# A helical minibinder against acylphosphatase

An exposed loop is a demanding binding site: its backbone offers polar groups that need well-placed partners, while neighbouring hydrophobic side chains need cover from water. The site on this acylphosphatase, from Bacteria candidate phyla, combines a glycine-rich loop with nearby tyrosines and arginines.

Target sequence: MKTYEILVKGYVQGVGFRYFVQRLAKKIGVKGYVKNLYSGDVLIIAQGENFQLEDFLKRVKTEHPYAEVNEMLIKEIQSSEFDDFTIEY

Starting 73-residue binder: SLEELLNTENSGKKRTLVGILEKVDPNADEGDKIFVVKLFANKGLDKVMDFFEKVYGLDDEEIKFYKKLVKSQ

A model of the two together, with the target as the first chain:
Amino acid sequence: MKTYEILVKGYVQGVGFRYFVQRLAKKIGVKGYVKNLYSGDVLIIAQGENFQLEDFLKRVKTEHPYAEVNEMLIKEIQSSEFDDFTIEY
Amino acid sequence: SLEELLNTENSGKKRTLVGILEKVDPNADEGDKIFVVKLFANKGLDKVMDFFEKVYGLDDEEIKFYKKLVKSQ
Repeated sequence: MKTYEILVKGYVQGVGFRYFVQRLAKKIGVKGYVKNLYSGDVLIIAQGENFQLEDFLKRVKTEHPYAEVNEMLIKEIQSSEFDDFTIEY
Repeated sequence: SLEELLNTENSGKKRTLVGILEKVDPNADEGDKIFVVKLFANKGLDKVMDFFEKVYGLDDEEIKFYKKLVKSQ
């Protein structure tokens, strides 16, 4: 089990991206949260097994037909255990 | 502004689409609402239904229901 901090850059706010990310995370079994940043970027904290995180990252980058994900900056972090995937503010 | 967009052609349909968005995503903000209204105005109802299906995961029955609801406005 690992935790990633993911900074998503591009046209990613105002297109239901946070809801899409939450729905995808729940489907795969990834825990954590997603929030909009004042920069226009989206922050994702994603916790799961390696195979879950690999699937999640691929789908976040490619599967929203109305967003444009230009860059994802990924860093492994230490965290407490999450039990759900939420939208934060 | 969102209000300016809602007070133009197809006001009833636009307001209905915003209501649908608010129901499926209680966290929707003004930018999310503006996007849906502009998508409708520029690309039409079928494109908005595709957006709801692919982004919000609405199923065929929900899409059929909401499409009829918007058309009735």

All structures and outcomes here are computed predictions that no experiment has checked. Each variant is made from the working design, the best so far, and compared with it. Substituted residues belong to the binder, and the residues they contact belong to the target.

## Helix 3 and the glycine-rich loop

Asp32His and Phe35Met come together in helix 3. Asp32 lies against target Gly14, hydrogen-bonds to the Gly16 backbone and forms a salt bridge with Arg18, while Phe35 rests on Val15 and Tyr66. The thing to know about this pair is that it greatly weakens the predicted interaction. The model cannot place the variant reliably. Losing the carboxylate, the aromatic ring or both could be responsible, and the starting design stays.

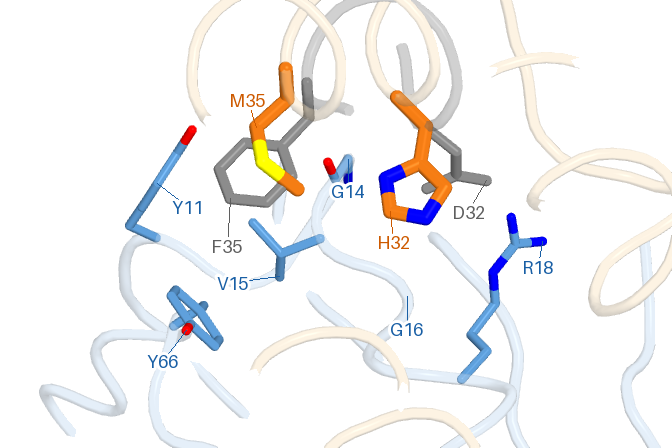
Asp32His and Phe35Met near target Gly14, Val15, Gly16, Arg18 and Tyr66, with old side chains gray, new ones orange and target residues blue. Dashes in these pictures mark polar contacts in a single prediction; the text follows the consensus of the predictions, so the two can differ.

The binder is changed by Gly31Arg, at a helix 3 position that only grazes target Gly14. What follows for modelled binding is enhancement. Arg31 lies along Gln13 and hydrogen-bonds to it, and Asp32 gains a bond to the Val15 backbone, although Asp29 and Asp32 both lose their salt bridges to Arg18. The long polar side chain probably helps by reaching a partner that glycine cannot. This variant becomes the working design.

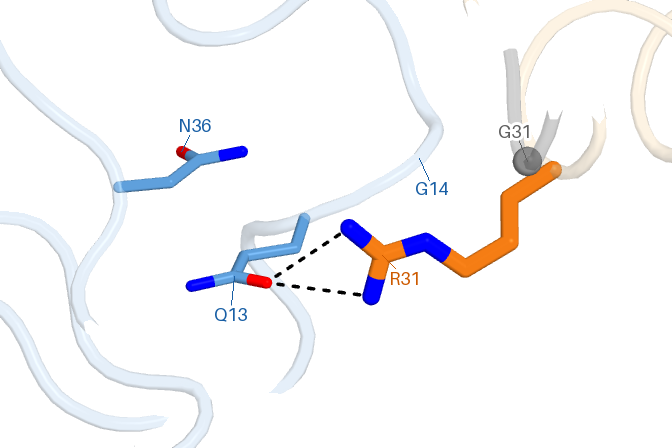
Gly31Arg with target Gln13, Gly14 and Asn36.

## Helix 4 and the surface around target Tyr66

Glu53Asp shortens an acidic side chain in helix 4 that only brushes target Arg23. With this substitution, binding holds steady, per the model. Asp53 is just as peripheral, which likely explains the indifference, and Glu53 is kept.

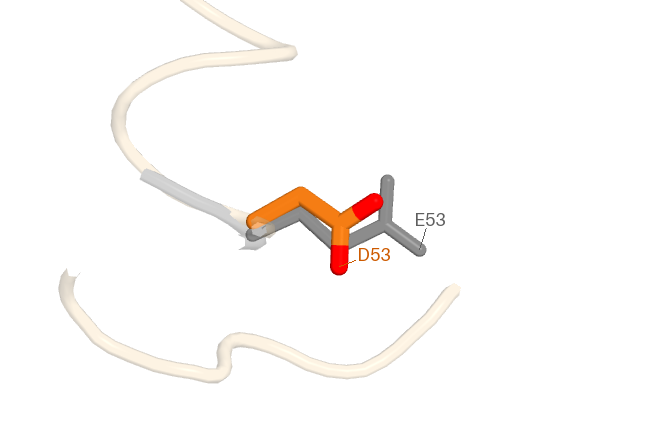
Glu53Asp, with no target residue close enough to draw.

Phe51Tyr and Lys54Leu both fall in helix 4. Phe51 sits against target Val15 and Tyr66, while Lys54 leans on Pro65 and hydrogen-bonds to Arg23 through its own backbone. The pair renders the binder more potent in the prediction, and both are carried forward.

Tyr51 keeps the ring contacts and adds a hydrogen bond to the Val15 backbone, and Leu54 keeps the contacts lysine made. Binder Asp29 regains its salt bridge and Val55 reaches Pro65, while Lys47 and Asp50 let go of Tyr66. The new hydroxyl bond and a more hydrophobic neighbour for the proline are both plausible contributors.

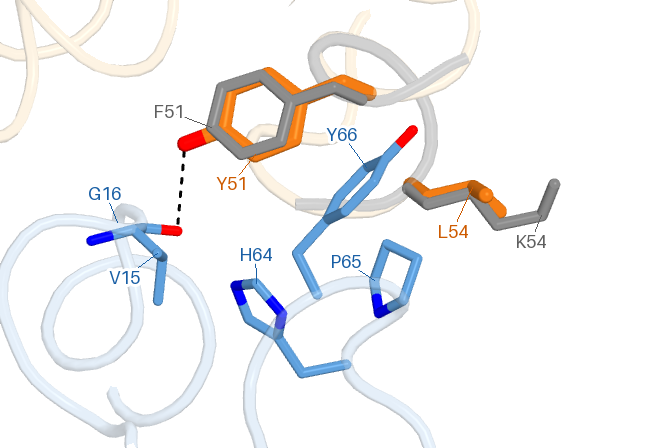
Phe51Tyr and Lys54Leu with target Val15, Gly16, His64, Pro65 and Tyr66.

Leu39Ile alters a helix 3 residue resting on target Tyr66, and Met49Phe a helix 4 residue with no lasting target contact. Together they leave the predicted interaction essentially alone. Ile39 still meets Tyr66 and Phe49 makes no steady contact, though binder Asp32 loses its packing against Gly14. Either branched aliphatic residue seems adequate at 39. Neither substitution is adopted.

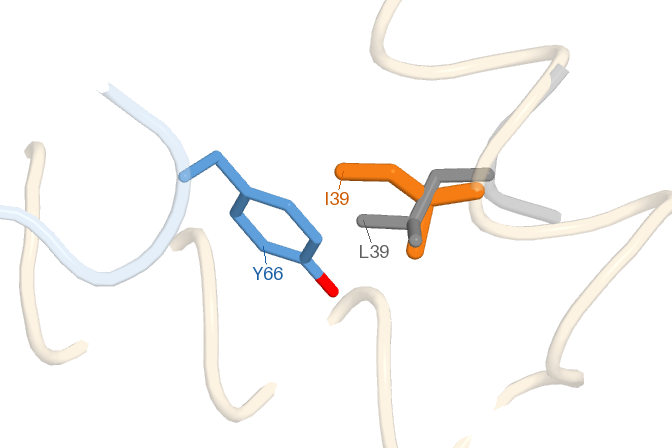
Leu39Ile beside target Tyr66.

Leu54Tyr, Val55Leu and Tyr56Lys rewrite three consecutive helix 4 positions. Leu54 touches target Pro65, Val55 fits against Gly16, His64 and Pro65, and both bond to Arg23 through their backbones; Tyr56 rests on Tyr19. What follows for predicted binding is severe impairment, and the variant is dropped. No dependable bound arrangement emerges. Larger residues may crowd 54 and 55, or lysine may cover Tyr19 poorly, but these effects cannot be separated.

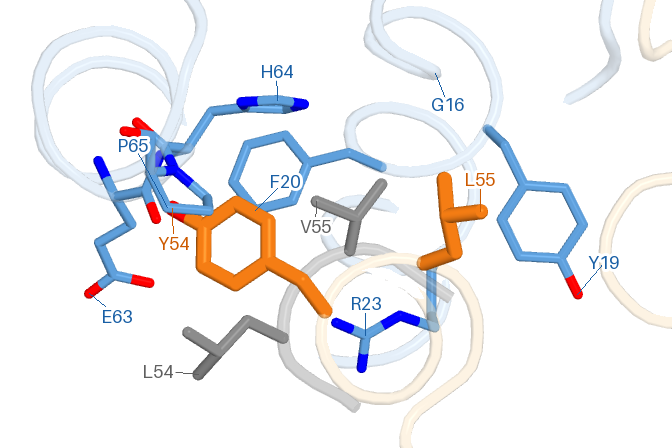
Val55Leu and Leu54Tyr, overlaid on the earlier design's pose, with target Gly16, Tyr19, Phe20, Arg23, His64 and Pro65.

Leu39Phe, Tyr51Trp and Tyr56His are tried together. Leu39 contacts target Tyr66, Tyr51 contacts Val15 and Tyr66 and bonds to the Val15 backbone, and Tyr56 contacts Tyr19. Binding drops sharply, per the model, which again finds no trustworthy placement. Tryptophan is bulkier than tyrosine and lacks its hydroxyl, making it a reasonable suspect, but either companion could also do the damage. None is kept.

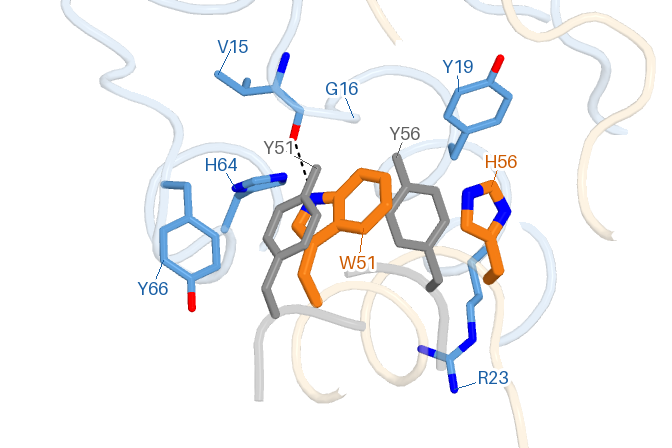
Tyr51Trp and Tyr56His with target Val15, Gly16, Tyr19, Arg23, His64 and Tyr66.

Glu53Lys reverses the charge at the position that skims target Arg23. It renders the binder neither more nor less potent in the model. Lys53 also makes only glancing contact. Since glutamate, aspartate and lysine fare alike, this side chain probably has no meaningful electrostatic link to Arg23. Glu53 stays.

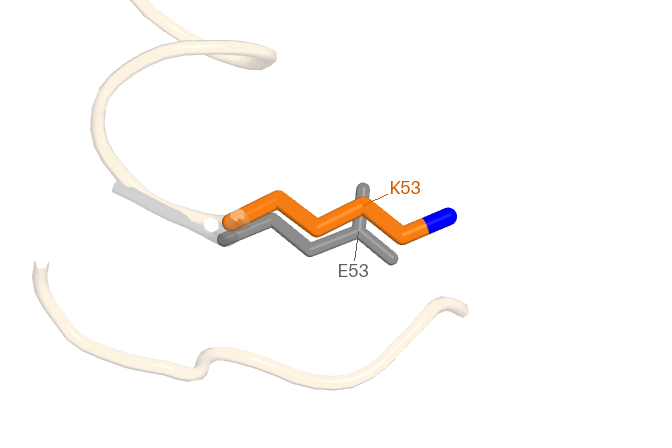
Glu53Lys, with no target residue within drawing range.

## Contacts with target Val15

Tyr51Ile, made alone, replaces the residue that spans target Val15 and Tyr66 and bonds to the Val15 backbone. The thing to know about this substitution is that it strongly weakens the predicted interaction. Ile51 still touches Tyr66 but loses both the packing and the hydrogen bond at Val15. Hydrophobicity alone appears insufficient here, as isoleucine lacks the ring's reach and any polar tip. Tyr51 is retained.

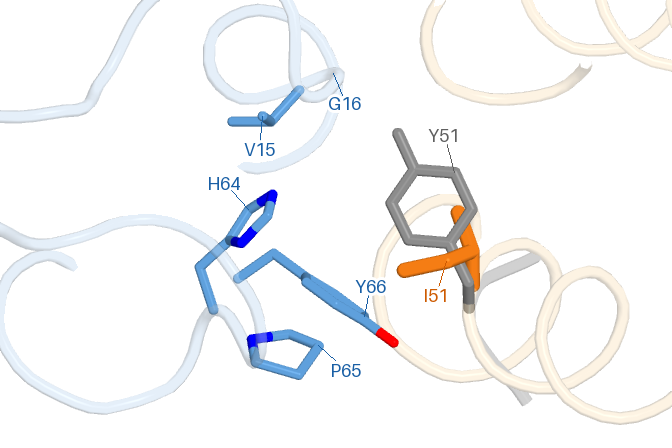
Tyr51Ile with target Val15, Gly16, His64, Pro65 and Tyr66.

Phe35Leu changes the helix 3 ring that also lies across target Val15 and Tyr66. What follows for computed binding is a large impairment. Leu35 keeps Val15 but no longer reaches Tyr66, and binder Asp29 loses its salt bridge to Arg18. A broad aromatic side chain seems necessary to cover both residues at once, so Phe35 remains.

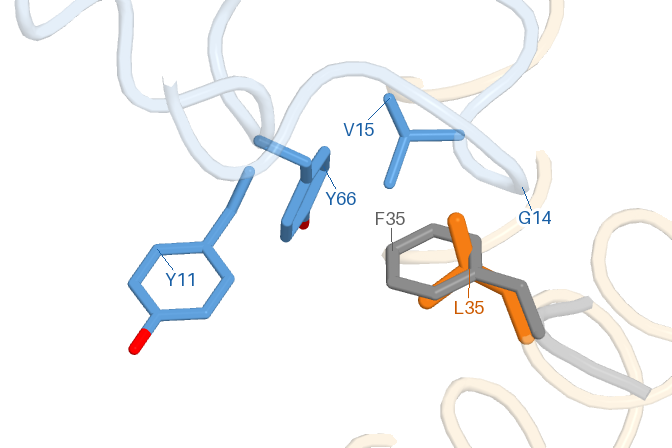
Phe35Leu with target Tyr11, Gly14, Val15 and Tyr66.

Val24Ile, at a helix 2 position just short of packing on target Tyr19, is combined with Phe35Leu, which again replaces the ring on Val15 and Tyr66. Binding falls steeply, per the model. Ile24 does settle against Tyr19, but Leu35 once more touches only Val15. The added contact apparently cannot make up for the missing ring, and the pair is set aside.

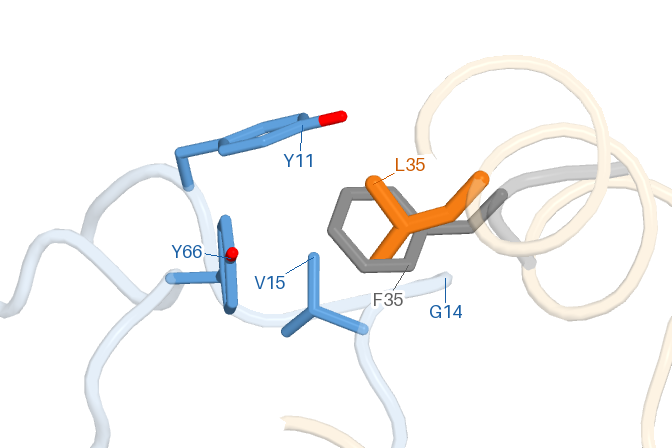
Phe35Leu, from the variant that also carries Val24Ile, with target Tyr11, Gly14, Val15 and Tyr66.

Arg31Gln changes the hydrogen-bond partner of target Gln13, and Val55His the residue nestled against Gly16, His64 and Pro65, whose backbone bonds to Arg23. The pair renders the binder far less potent in the prediction and is discarded. The variant has no reliably modelled position on the target. Both variants that enlarge Val55 fare badly, suggesting limited room there, though neither isolates that substitution.

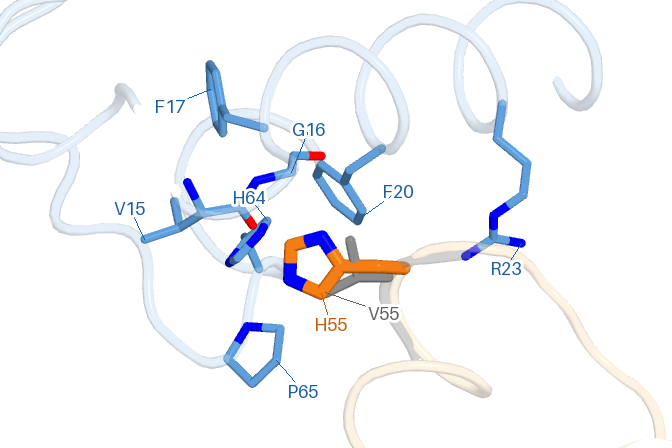
Val55His, overlaid on the earlier design's pose, with target Val15, Gly16, Phe17, Phe20, Arg23, His64 and Pro65.

Arg31Gly and Tyr51Phe restore two starting residues, replacing the side chains that bond to target Gln13 and the Val15 backbone; Tyr51 also packs against Val15 and Tyr66. They come with Val36Leu, at a helix 3 position without steady target contact. This combination weakens the predicted interaction and is not kept.

Gly31 only grazes Gly14, Phe51 contacts only Tyr66, and Leu36 gains nothing. Binder Asn27 also loses its bond to Tyr89, and Asp32 its packing on Gly14. The result fits a useful role for the two removed hydrogen bonds, without showing what each is worth.

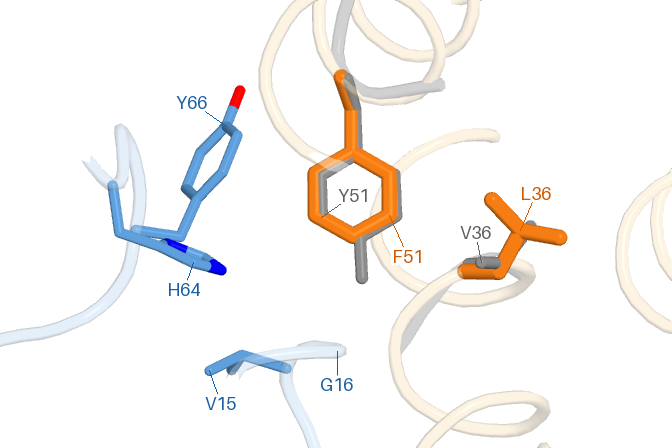
Tyr51Phe and Val36Leu with target Val15, Gly16, His64 and Tyr66.

## Around target Arg18, Tyr19 and Tyr89

The binder is changed by Asp29Glu, which lengthens the loop residue salt-bridged to target Arg18, and Tyr56Trp, which enlarges the ring on Tyr19. What follows for modelled binding is a large impairment, so neither is adopted.

Glu29 keeps the salt bridge, Trp56 touches Gly16 as well as Tyr19, and Arg31 gains contact with Gly14. However, binder Asn27 loses its hydrogen bond to Tyr89, and Asp32 its bond to the Gly16 backbone. The bigger side chains may shift the binder, but the contacts do not fully explain the size of the drop.

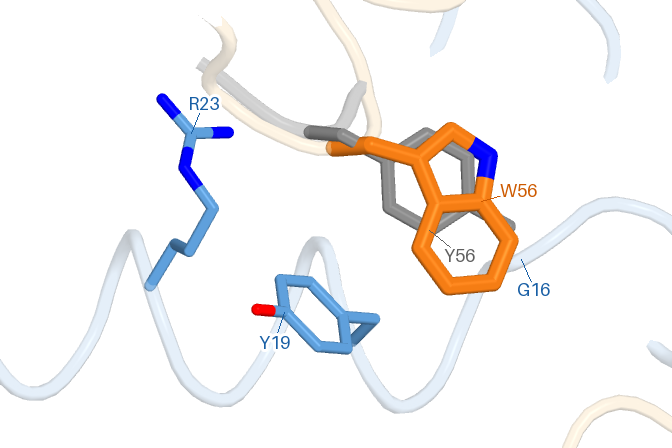
Tyr56Trp with target Gly16, Tyr19 and Arg23.

Asp32Thr removes the carboxylate from the residue that lies on target Gly14 and bonds to the Gly16 backbone. Binding holds roughly steady, per the model, even though Thr32 only brushes Gly14, Val15 and Gly16. Aspartate's bonding may roughly offset the cost of shedding its water, leaving little net benefit. The working design keeps Asp32.

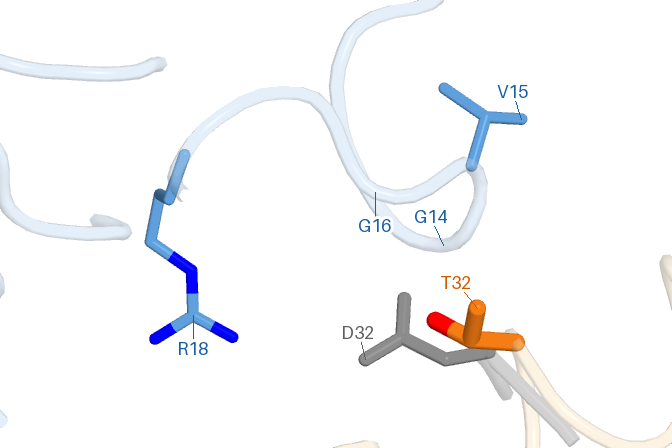
Asp32Thr with target Gly14, Val15, Gly16 and Arg18.

Asn27His changes a loop residue that lies against target Tyr89 and hydrogen-bonds to it. It is accompanied by Leu45Ile in helix 4 and Lys71Glu in helix 5, neither at a position with steady target contact. The three render the binder more potent in the prediction and are carried forward.

His27 keeps both interactions with Tyr89, adds packing against Ile87 and bonds to Arg18 through its own backbone. Its ring offers more surface while remaining able to hydrogen-bond, a plausible source of the gain. Ile45 and Glu71 stay off the interface, but indirect effects from them cannot be excluded.

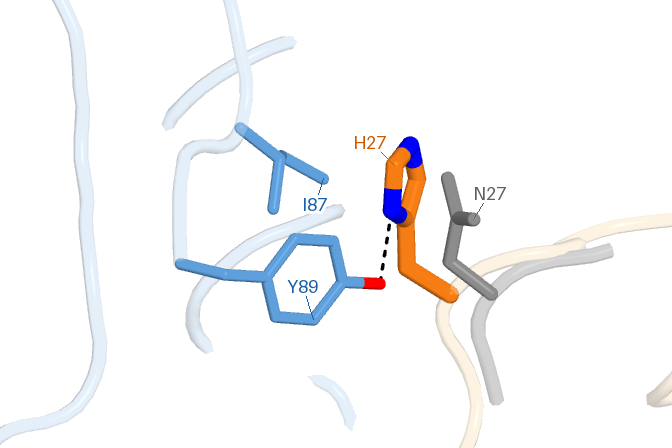
Asn27His with target Ile87 and Tyr89.

## What the target wants from a binder

The best design carries Asn27His, Gly31Arg, Leu45Ile, Phe51Tyr, Lys54Leu and Lys71Glu. It is predicted to bind far better than the starting design, with a confidently modelled interface.

Final sequence: SLEELLNTENSGKKRTLVGILEKVDPHADERDKIFVVKLFANKGIDKVMDYFELVYGLDDEEIKFYKKLVESQ

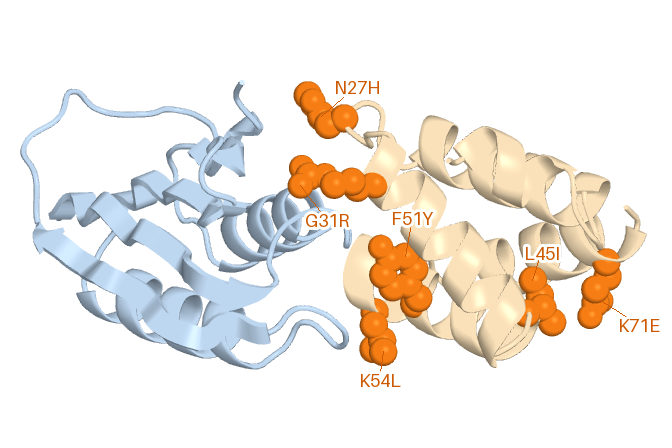
The whole final complex, with the target pale blue, the binder pale orange and side chains that differ from the start as orange spheres.

The predictions favor two aromatic residues over target Val15 and Tyr66: phenylalanine at binder position 35, and tyrosine at 51, where it also bonds to the loop backbone. Around them, they favor arginine at 31 to reach Gln13 and leucine or isoleucine at 39 against Tyr66. On evidence from combined substitutions, they also favor Leu54 and a compact Val55 by target Pro65, Tyr56 on Tyr19, Asp29 opposite Arg18, and His27 against Ile87 and Tyr89.

Position 53 tolerates either charge, and 32 accepts aspartate or threonine. The clearest thing to avoid is trading the ring at 35 or 51 for a smaller aliphatic side chain. Extra bulk at 51, 55 or 56 also looks risky, since every variant that puts tryptophan at 51 or 56, or enlarges Val55, is predicted to bind much more weakly.